A phenylalanine on one strand of a bacterial DUF3055 domain-containing protein offers a binder two things at once: an aromatic ring to pack against and a backbone to pair with. Here a nanobody meets that residue and the largely hydrophobic surface beside it. All structures and binding effects described below are predicted by computation, and none has been measured.

The target sequence is: MIDMYLYDDDESAQVQFVGFVGEHSRYDLMLVQTNRHFGKTIVLNMQTNKFGIIGTDDLEEEGYIAHILGVSEIEGNEITAYLNEVIQ

The starting nanobody is: QVQLQESGGGLEQPGGSLRLSCATSGVTLPIFGIGWYRQAPGKQRELVATFILGSIRAYADFVEGRFTISRDNAKNTVYLQMNGLRPEDTAVYYCHALLPTGEEHSLDEYWGQGTQVTVSS

Structure prediction before any mutation:
């Protein structure tokens, strides 16, 4: 469980909604960047309602994106390729 | 049993204001996510504003500072203050909640029945 959603502090963040079609599927993601997570990006898969707090290290871990966002390994690779382009 | 009840919709003129309310029951705020989506005729449902990860306020780009999401946790109610209304804001506005499941990093979503907002010249 991530303790941050137990906080009652105000914070504003920019939300980016991304819909894209890969070779194997369509993806709908919500990306939220906040200083609370030390520069990591909160990624919600809007099709599976699964989320992760994802940094560049996580993108290098094989199978992590597929597992955390609730998609196949092939779909996870397509999402990872996209996230590598948008997460510093 | 989680229930979401919207109120505050109605007819307004361009430039006008409305305040939407979402009363929640069966859950105690704060929760993982709670906020507002809208659906205009012939369009897909789109996020307007939400609390996410408990306390982070997130807004869609088209809001352009005109709408403010707020909450009163003691009343289990979330609000959307809508200022500077435009005809393109005409839609059914839905309260939407995301709650953790028993599975790690998984959420259940819940929707209200919606409240109509109509902005006409």
């Amino acid at each position: 469980m991530i303790d941050m959603y137990l906080y009652d502090d105000d914070e504003s963040a920019q939300v980016q909604f991304v819909g894209f079609v890969g070779e194997h599927s369509r993806y709908d993601l919500m990306l939220v960047q906040t200083n609370r997570h030390f520069g990591k990006t909160i990624v919600l898969n809007m099709q599976t309602n699964k989320f992760g707090i994802i940094g560049t290290d996580d993108l290098e871990e094989e199978g992590y994106i597929a597992h955390i966002l609730g998609v196949s390994e092939i779909e996870g690779n397509e999402i990872t390729a996209y996230l590598n382009e948008v997460i510093q | 049993q989680v229930q979401l009840q919207e109120s505050g919709g109605g007819l307004e003129q361009p430039g006008g204001s409305l305040r939407l309310s979402c009363a929640t029951s069966g859950v105690t705020l704060p929760i993982f996510g709670i906020g507002w989506y809208r659906q205009a005729p012939g369009k897909q449902r789109e996020l307007v504003a939400t609390f996410i990860l408990g306390s982070i306020r997130a807004y869609a780009d088209f809001v352009e500072g005109r709408f403010t999401i707020s909450r009163d946790n003691a009343k289990n109610t979330v609000y959307l203050q809508m200022n500077g209304l435009r005809p393109e804001d005409t839609a059914v506005y839905y309260c939407h909640a995301l709650l953790p499941t028993g599975e790690e990093h998984s959420l259940d979503e819940y929707w209200g029945q919606g409240t109509q907002v109509t902005v006409s010249s």

Numbering runs sequentially along each chain, without an antibody scheme. At the start, the binder's F32, in CDR1, and H105 and L107, in CDR3, all pack on that phenylalanine, target F51. The backbones of H105 and L107 hydrogen-bond to target F51 and N49, respectively. In the binder's CDR2, L53 lies against target M4 and I42, and R57 forms a salt bridge with target D10. Every mutation is in the binder, and each trial builds on, and is compared with, the best design so far.

The first trial combines L53M in CDR2 with P100L and H105G in CDR3, and is predicted to improve binding. The pose shifts: M53 trades target M4 for L6 while keeping I42, and L100 reaches target L6 and F51, where proline had no lasting contact. G105 gives up the histidine's side-chain contacts but keeps the backbone bond to target F51, and binder F32 gains target I42 and L44. Better hydrophobic packing may explain the gain, though no single mutation can be credited. All three are kept.

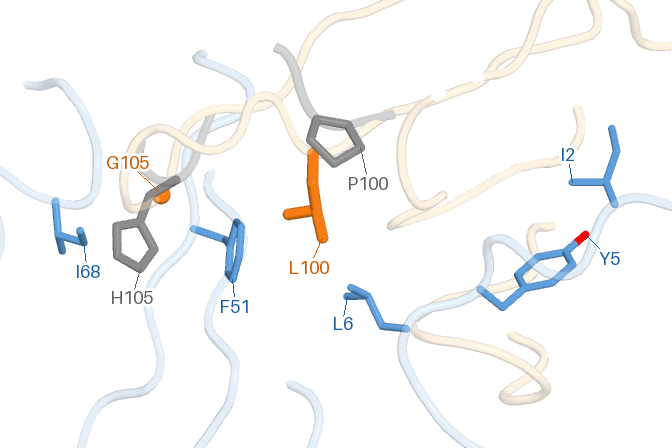
H105G and P100L near target L6, F51 and I68, with old side chains in gray, new ones in orange and target residues in blue. These views use one predicted model apiece and draw its polar contacts as dashes; the description keeps to bonds found in a majority of the models.

Trial 2 makes I52M and I56V in CDR2 and L98M and S106T in CDR3. The variant is far less likely to bind, by the model, which cannot place it with confidence. The binder's I52, I56 and L98 had packed on target M30, A13 and N49, respectively. The substitutions are chemically mild, so shape may matter here, but the cause cannot be singled out.

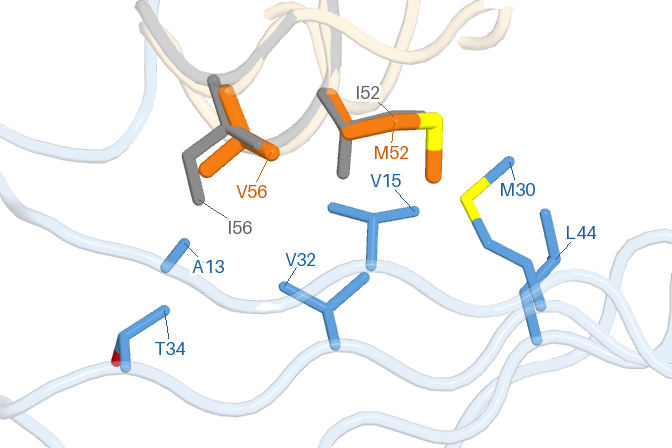
I56V and I52M, laid onto the earlier pose, near target A13, V15, M30 and V32.

With T28S and F32A in CDR1 and T50Y in CDR2, trial 3 is expected to be a much weaker binder. No reliable pose emerges. Alanine removes the ring that lay against target I42, L44 and F51, a plausible cause, although tyrosine also adds bulk where binder T50 only grazed target M30.

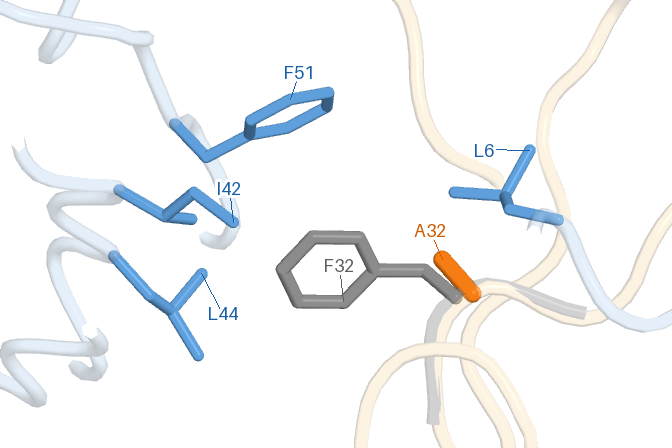
F32A, laid onto the earlier pose, beside target I42, L44 and F51.

Trial 4 tests F32D alone, and it is predicted to destabilize the complex severely. Again the pose is uncertain. Aspartate both removes the ring and brings a charge to the hydrophobic patch of target I42, L44 and F51, which probably cannot compensate for the water a carboxylate must shed.

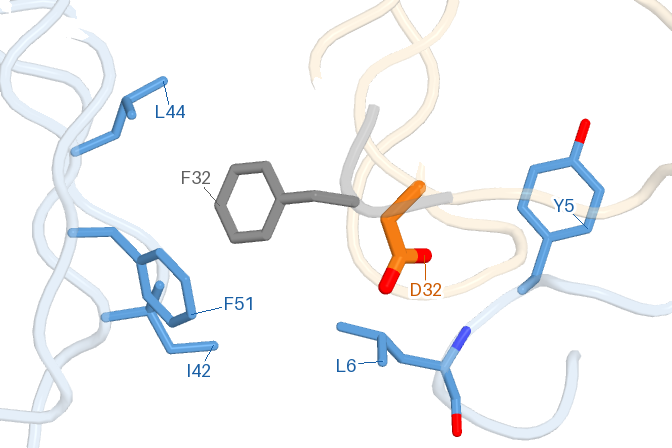
F32D, laid onto the earlier pose, with target L6, I42, L44 and F51.

G105D, the only mutation in trial 5, is predicted to impair binding greatly. Glycine had bonded to target F51 through its backbone, and with aspartate there is no trustworthy pose. Since histidine fitted here at the start, size alone seems an unlikely cause. A negative charge beside target F51 and I68 is the likelier problem.

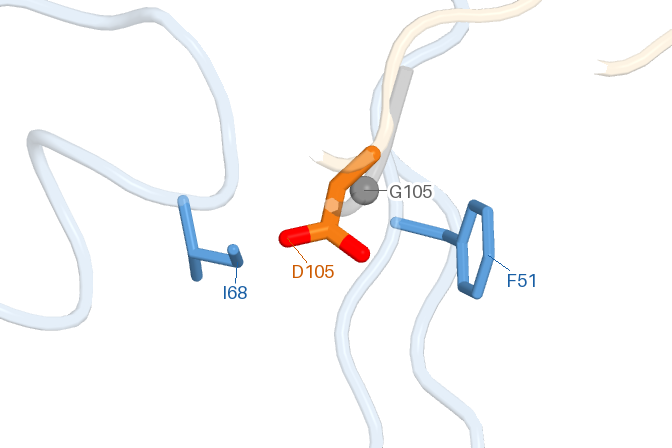
G105D next to target F51 and I68.

Trial 6 pairs I34V in CDR1 with L100T in CDR3 and is expected to be a weaker binder. Valine loses a faint contact with target Y5, and the shorter, more polar threonine no longer reaches target L6 or F51. The pose moves, and binder E109 loses its hydrogen bond to target N49. Trimming these side chains seems to cost useful packing, so neither change is kept.

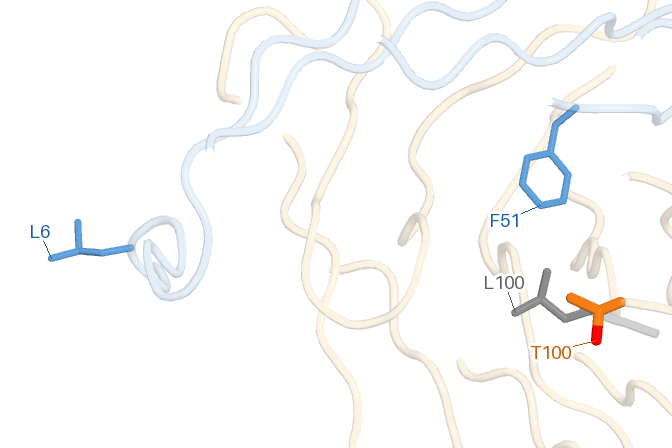
L100T beside target L6 and F51.

In trial 7, the single CDR1 mutation G33L is predicted to stabilize the complex. Glycine made no stable contact, whereas leucine packs on target M30, apparently filling empty space against a nonpolar side chain. In the adjusted pose, binder I52 gains target V15 and V32, and binder L98 takes over target L44 from F32. This becomes the best design so far.

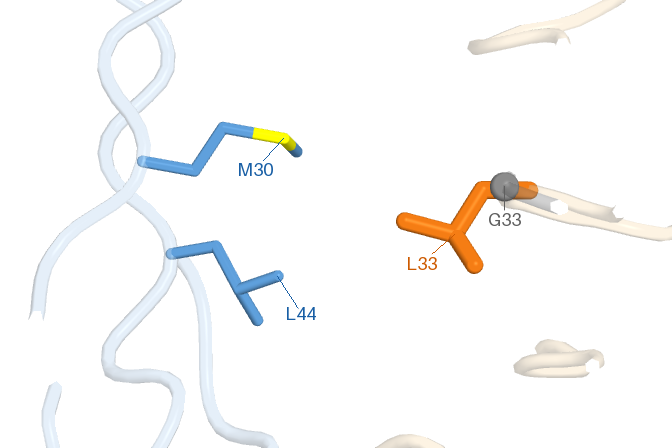
G33L with target M30 and L44.

Trial 8 makes I52V and M53L in CDR2 and leaves predicted binding about the same. Valine keeps target M30 but loses V15 and V32, while leucine replaces packing on target I42 with light touches on L6, Y7, V32 and I42. A new hydrogen bond from binder S106 to target K50 may offset those losses. The pair is not adopted here.

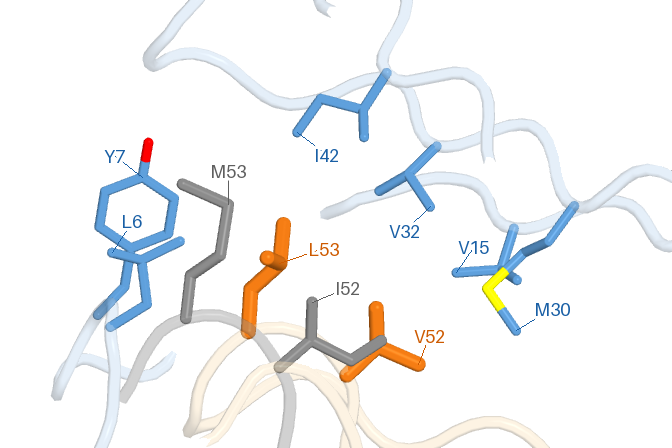
I52V and M53L among target V15, M30, V32 and I42.

Trial 9 brings L33M in CDR1, R57Y in CDR2, and G105V and E109V in CDR3. By the model, it is less likely to bind. M33 still meets target M30, Y57 packs on target D10 and pairs with the backbone of E11 and A13, and V105 packs on target F51 and I68. However, V109 barely reaches target N49, and the shifted pose pulls binder I52 off target V15 and M30 and binder I56 off target A13. The new contacts apparently do not repay that loss.

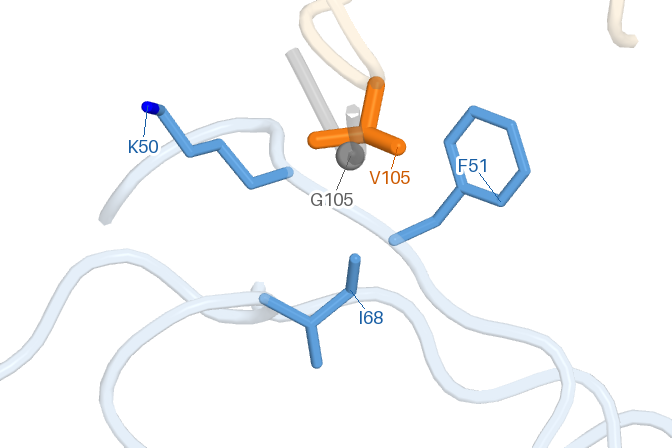
G105V near target K50, F51 and I68.

Trial 10 repeats I52V and M53L and adds L99I and E104P in CDR3, giving what is expected to be a stronger binder. V52 retains target M30, and L53 packs on target M4. Neither I99 nor P104 holds a contact, and the former glutamate's packing on target I68 is gone, so contacts do not explain the gain. Because the CDR2 pair was neutral alone, the CDR3 changes probably contribute, perhaps through proline stiffening the loop. All four are carried forward.

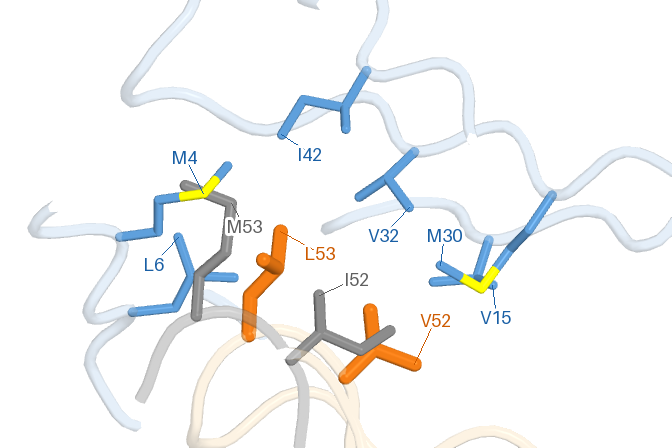
I52V and M53L with target M4, V15, M30 and I42.

F32S, I56V, L98F and L107G, spread over all three CDRs in trial 11, are predicted to impair binding severely. The model finds no convincing pose. Serine and glycine remove two side chains that packed on target F51, while the other mutations alter residues resting on target L6, A13 and L44. The result fits a need for nonpolar cover on target F51, without isolating it.

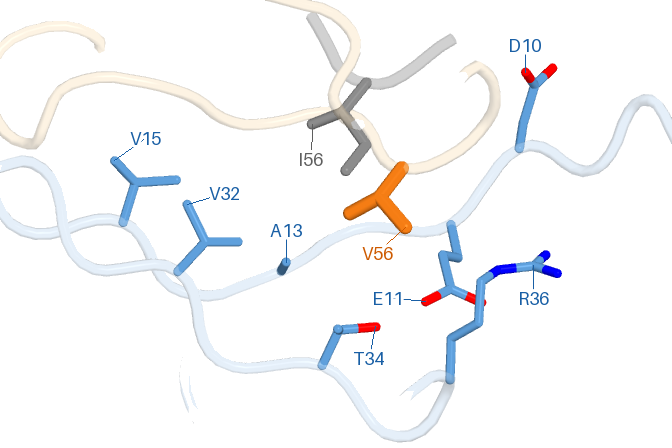
I56V near target A13, V15, V32 and T34.

Trial 12 combines L29G in CDR1 with I99L, L100F and G105Y in CDR3, and is predicted to destabilize the complex. Binder positions 29 and 99 stay out of contact. F100 packs on target F51 as leucine did, and Y105 adds packing on target F51 and I68. The pose shifts, moving binder F32 from target M30 to I42. The contacts give no clear reason for the decline, and the variant is dropped.

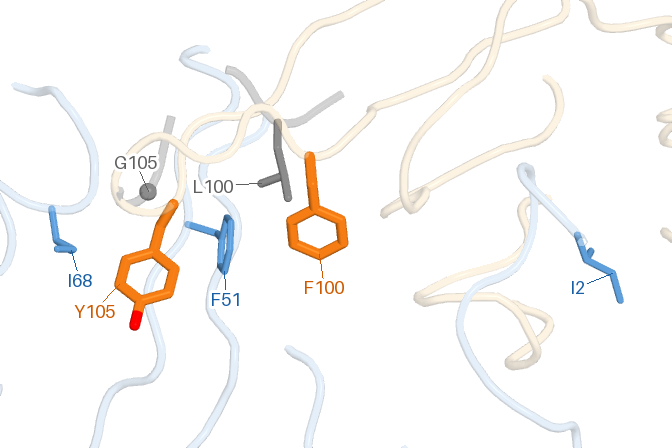
G105Y and L100F around target I2, F51 and I68.

L29K, alone in trial 13, makes no appreciable difference to predicted binding. Neither side chain engages the target, which probably explains why this CDR1 position accepts a charge. Binder L98 loses its contact with target L44 at no evident cost. Leucine stays at position 29.

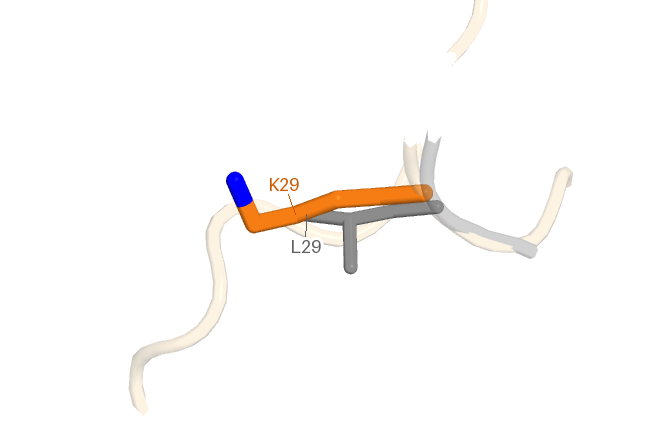
L29K, with no target residue close enough to be drawn.

Trial 14 introduces R57M in CDR2 and G102D in CDR3, and the design is more likely to bind, by the model. Neither position holds a contact before or after, R57 having already lost its starting salt bridge. As the pose shifts, binder L100 leaves target F51 and binder E103 forms a salt bridge with target K50. The benefit may therefore be indirect, and removing a positive charge while adding a negative one could also suit this acidic target. Both mutations join the best design so far.

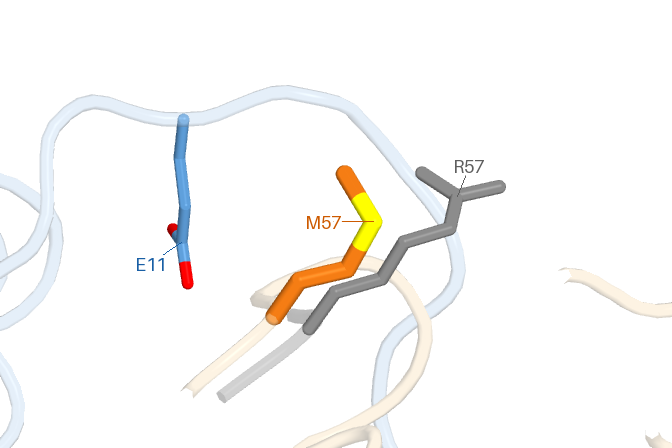
R57M near target E11.

Trial 15 changes only L33F in CDR1 and is expected to be a far weaker binder. Phenylalanine keeps target M30 and also reaches target F17 and M46, but the pose moves. The rigid ring may be too bulky for a space that suits leucine. Touching more of the target need not mean fitting it better.

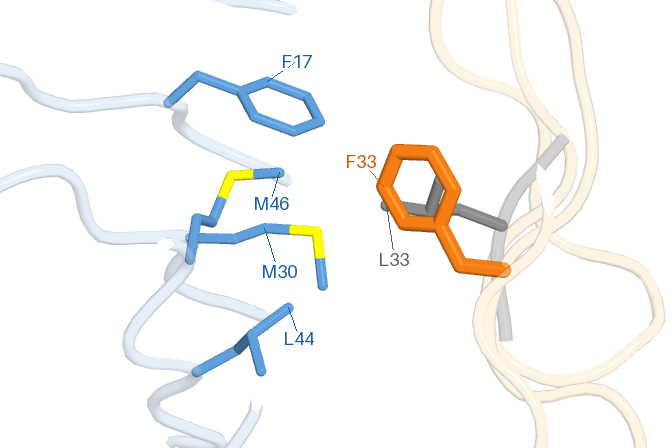
L33F among target F17, M30, L44 and M46.

In trial 16, S55N in CDR2 joins E103D and G105Y in CDR3, a set predicted to impair binding. N55 only brushes target D8, and Y105 adds packing on target I68. D103 keeps the charge of glutamate but is one carbon shorter, and the salt bridge to target K50 fades to a slight contact. That lost reach is a plausible cause, though the other mutations may share in it.

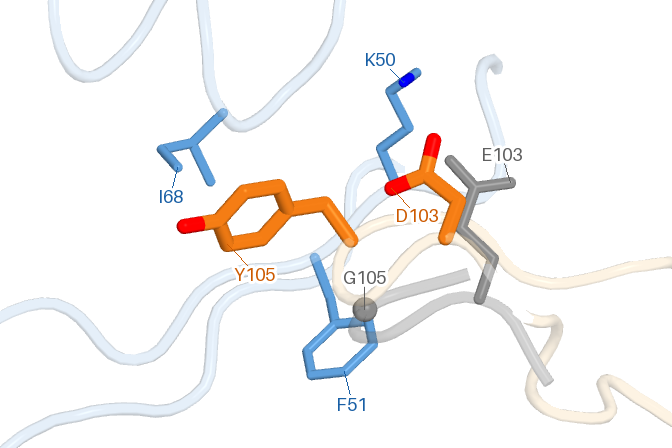
G105Y and E103D beside target K50, F51 and I68.

Trial 17, with F32R in CDR1, L53F and G54P in CDR2, and G105V in CDR3, is predicted to destabilize the complex greatly. No dependable pose is found. Arginine brings a charge to where the ring met target M30, I42 and F51. Phenylalanine enlarges a residue fitted against target L6, Y7 and V32, and proline restricts the neighboring backbone. Any of these could be responsible.

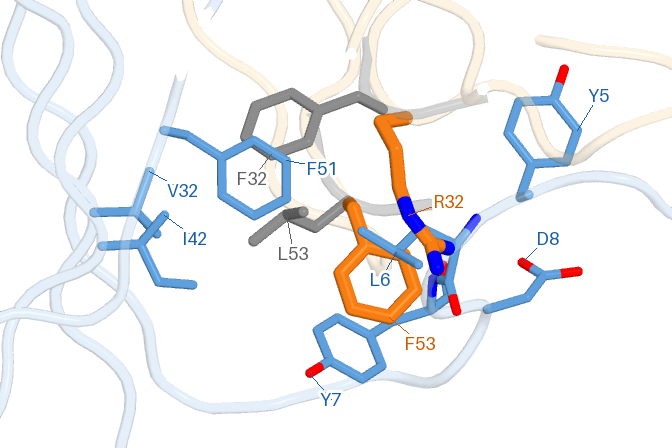
F32R and L53F, laid onto the earlier pose, near target L6, Y7, I42 and F51.

Trial 18 makes F32M in CDR1 and T50I, L53I and I56M in CDR2. The model rates it much less likely to bind and leaves its pose unresolved. All the new side chains are hydrophobic, yet they reshape the surfaces that met target F51, L6, V32 and A13. Nonpolar character alone seems insufficient, although the individual effects cannot be separated.

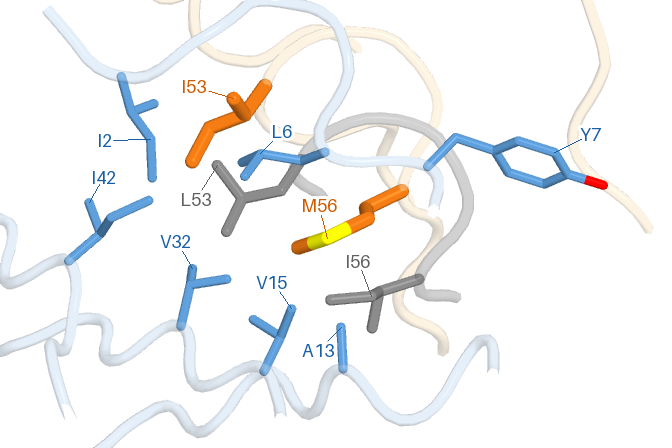
L53I and I56M with target L6, Y7, A13 and V32.

Trial 19 combines L29G with M57R, D102G and G105H, the latter three restoring starting residues. It is expected to be a much weaker binder. G29 loses a slight contact with target M4, R57 only grazes target Y7, and G102 touches nothing. H105 packs on target I68 and adds a hydrogen bond to the backbone of target F51, but the bridge from binder E103 to target K50 disappears. Undoing trial 14 probably accounts for part of the drop, though the contacts do not explain its size.

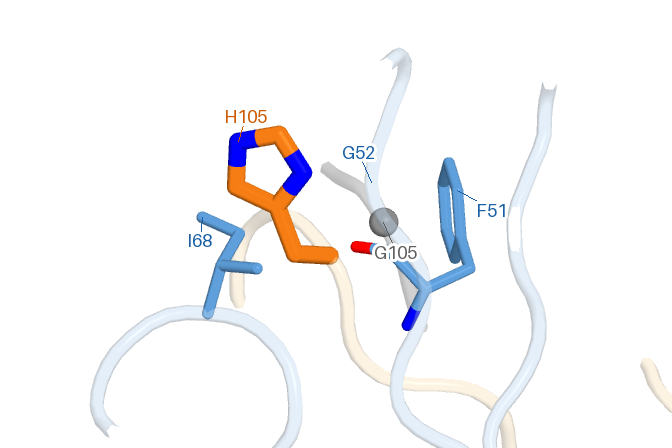
G105H beside target F51, G52 and I68.

The best design overall is the one from trial 14. It has a confidently modelled interface and is expected to be a far stronger binder than the start. It carries G33L, I52V, R57M, L99I, P100L, G102D, E104P and H105G, with position 53 back at leucine.

Its sequence is: QVQLQESGGGLEQPGGSLRLSCATSGVTLPIFLIGWYRQAPGKQRELVATFVLGSIMAYADFVEGRFTISRDNAKNTVYLQMNGLRPEDTAVYYCHALILTDEPGSLDEYWGQGTQVTVSS

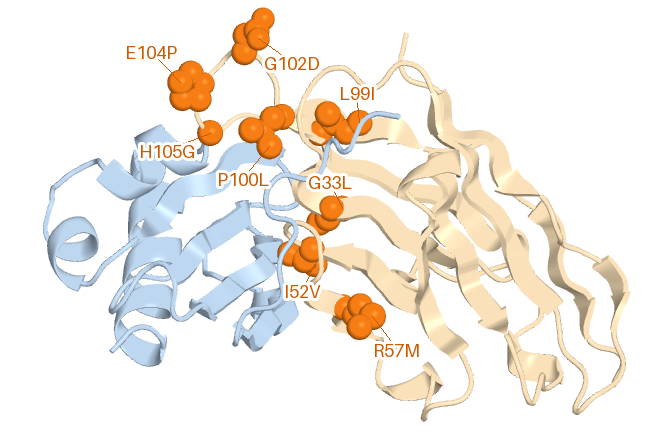
The final complex, with the target in pale blue, the binder in pale orange and side chains that differ from the start as orange spheres.

For this target, the predictions favor a hydrophobic core of well-fitted side chains. Binder position 32 does best as phenylalanine, against target M30, I42 and F51, and position 33 as leucine, against target M30. Aliphatic residues at binder positions 52, 53, 56 and 58 cover target L6, Y7, A13, V15, M30 and V32. In CDR3, G105 and L107 pair their backbones with target F51 and N49, L98 rests on target L44, and a glutamate at 103 is long enough to reach target K50. The target's N-terminal loop is held by binder I31, through backbone bonds to M4 and L6, and by framework R71, through a salt bridge to D8, though neither binder residue was varied.

The predictions argue against aspartate at binder position 32 or 105 and against phenylalanine at 33. With less certainty, because those mutations came in groups, they also disfavor other replacements of F32, larger side chains at 105 and a shorter acid at 103.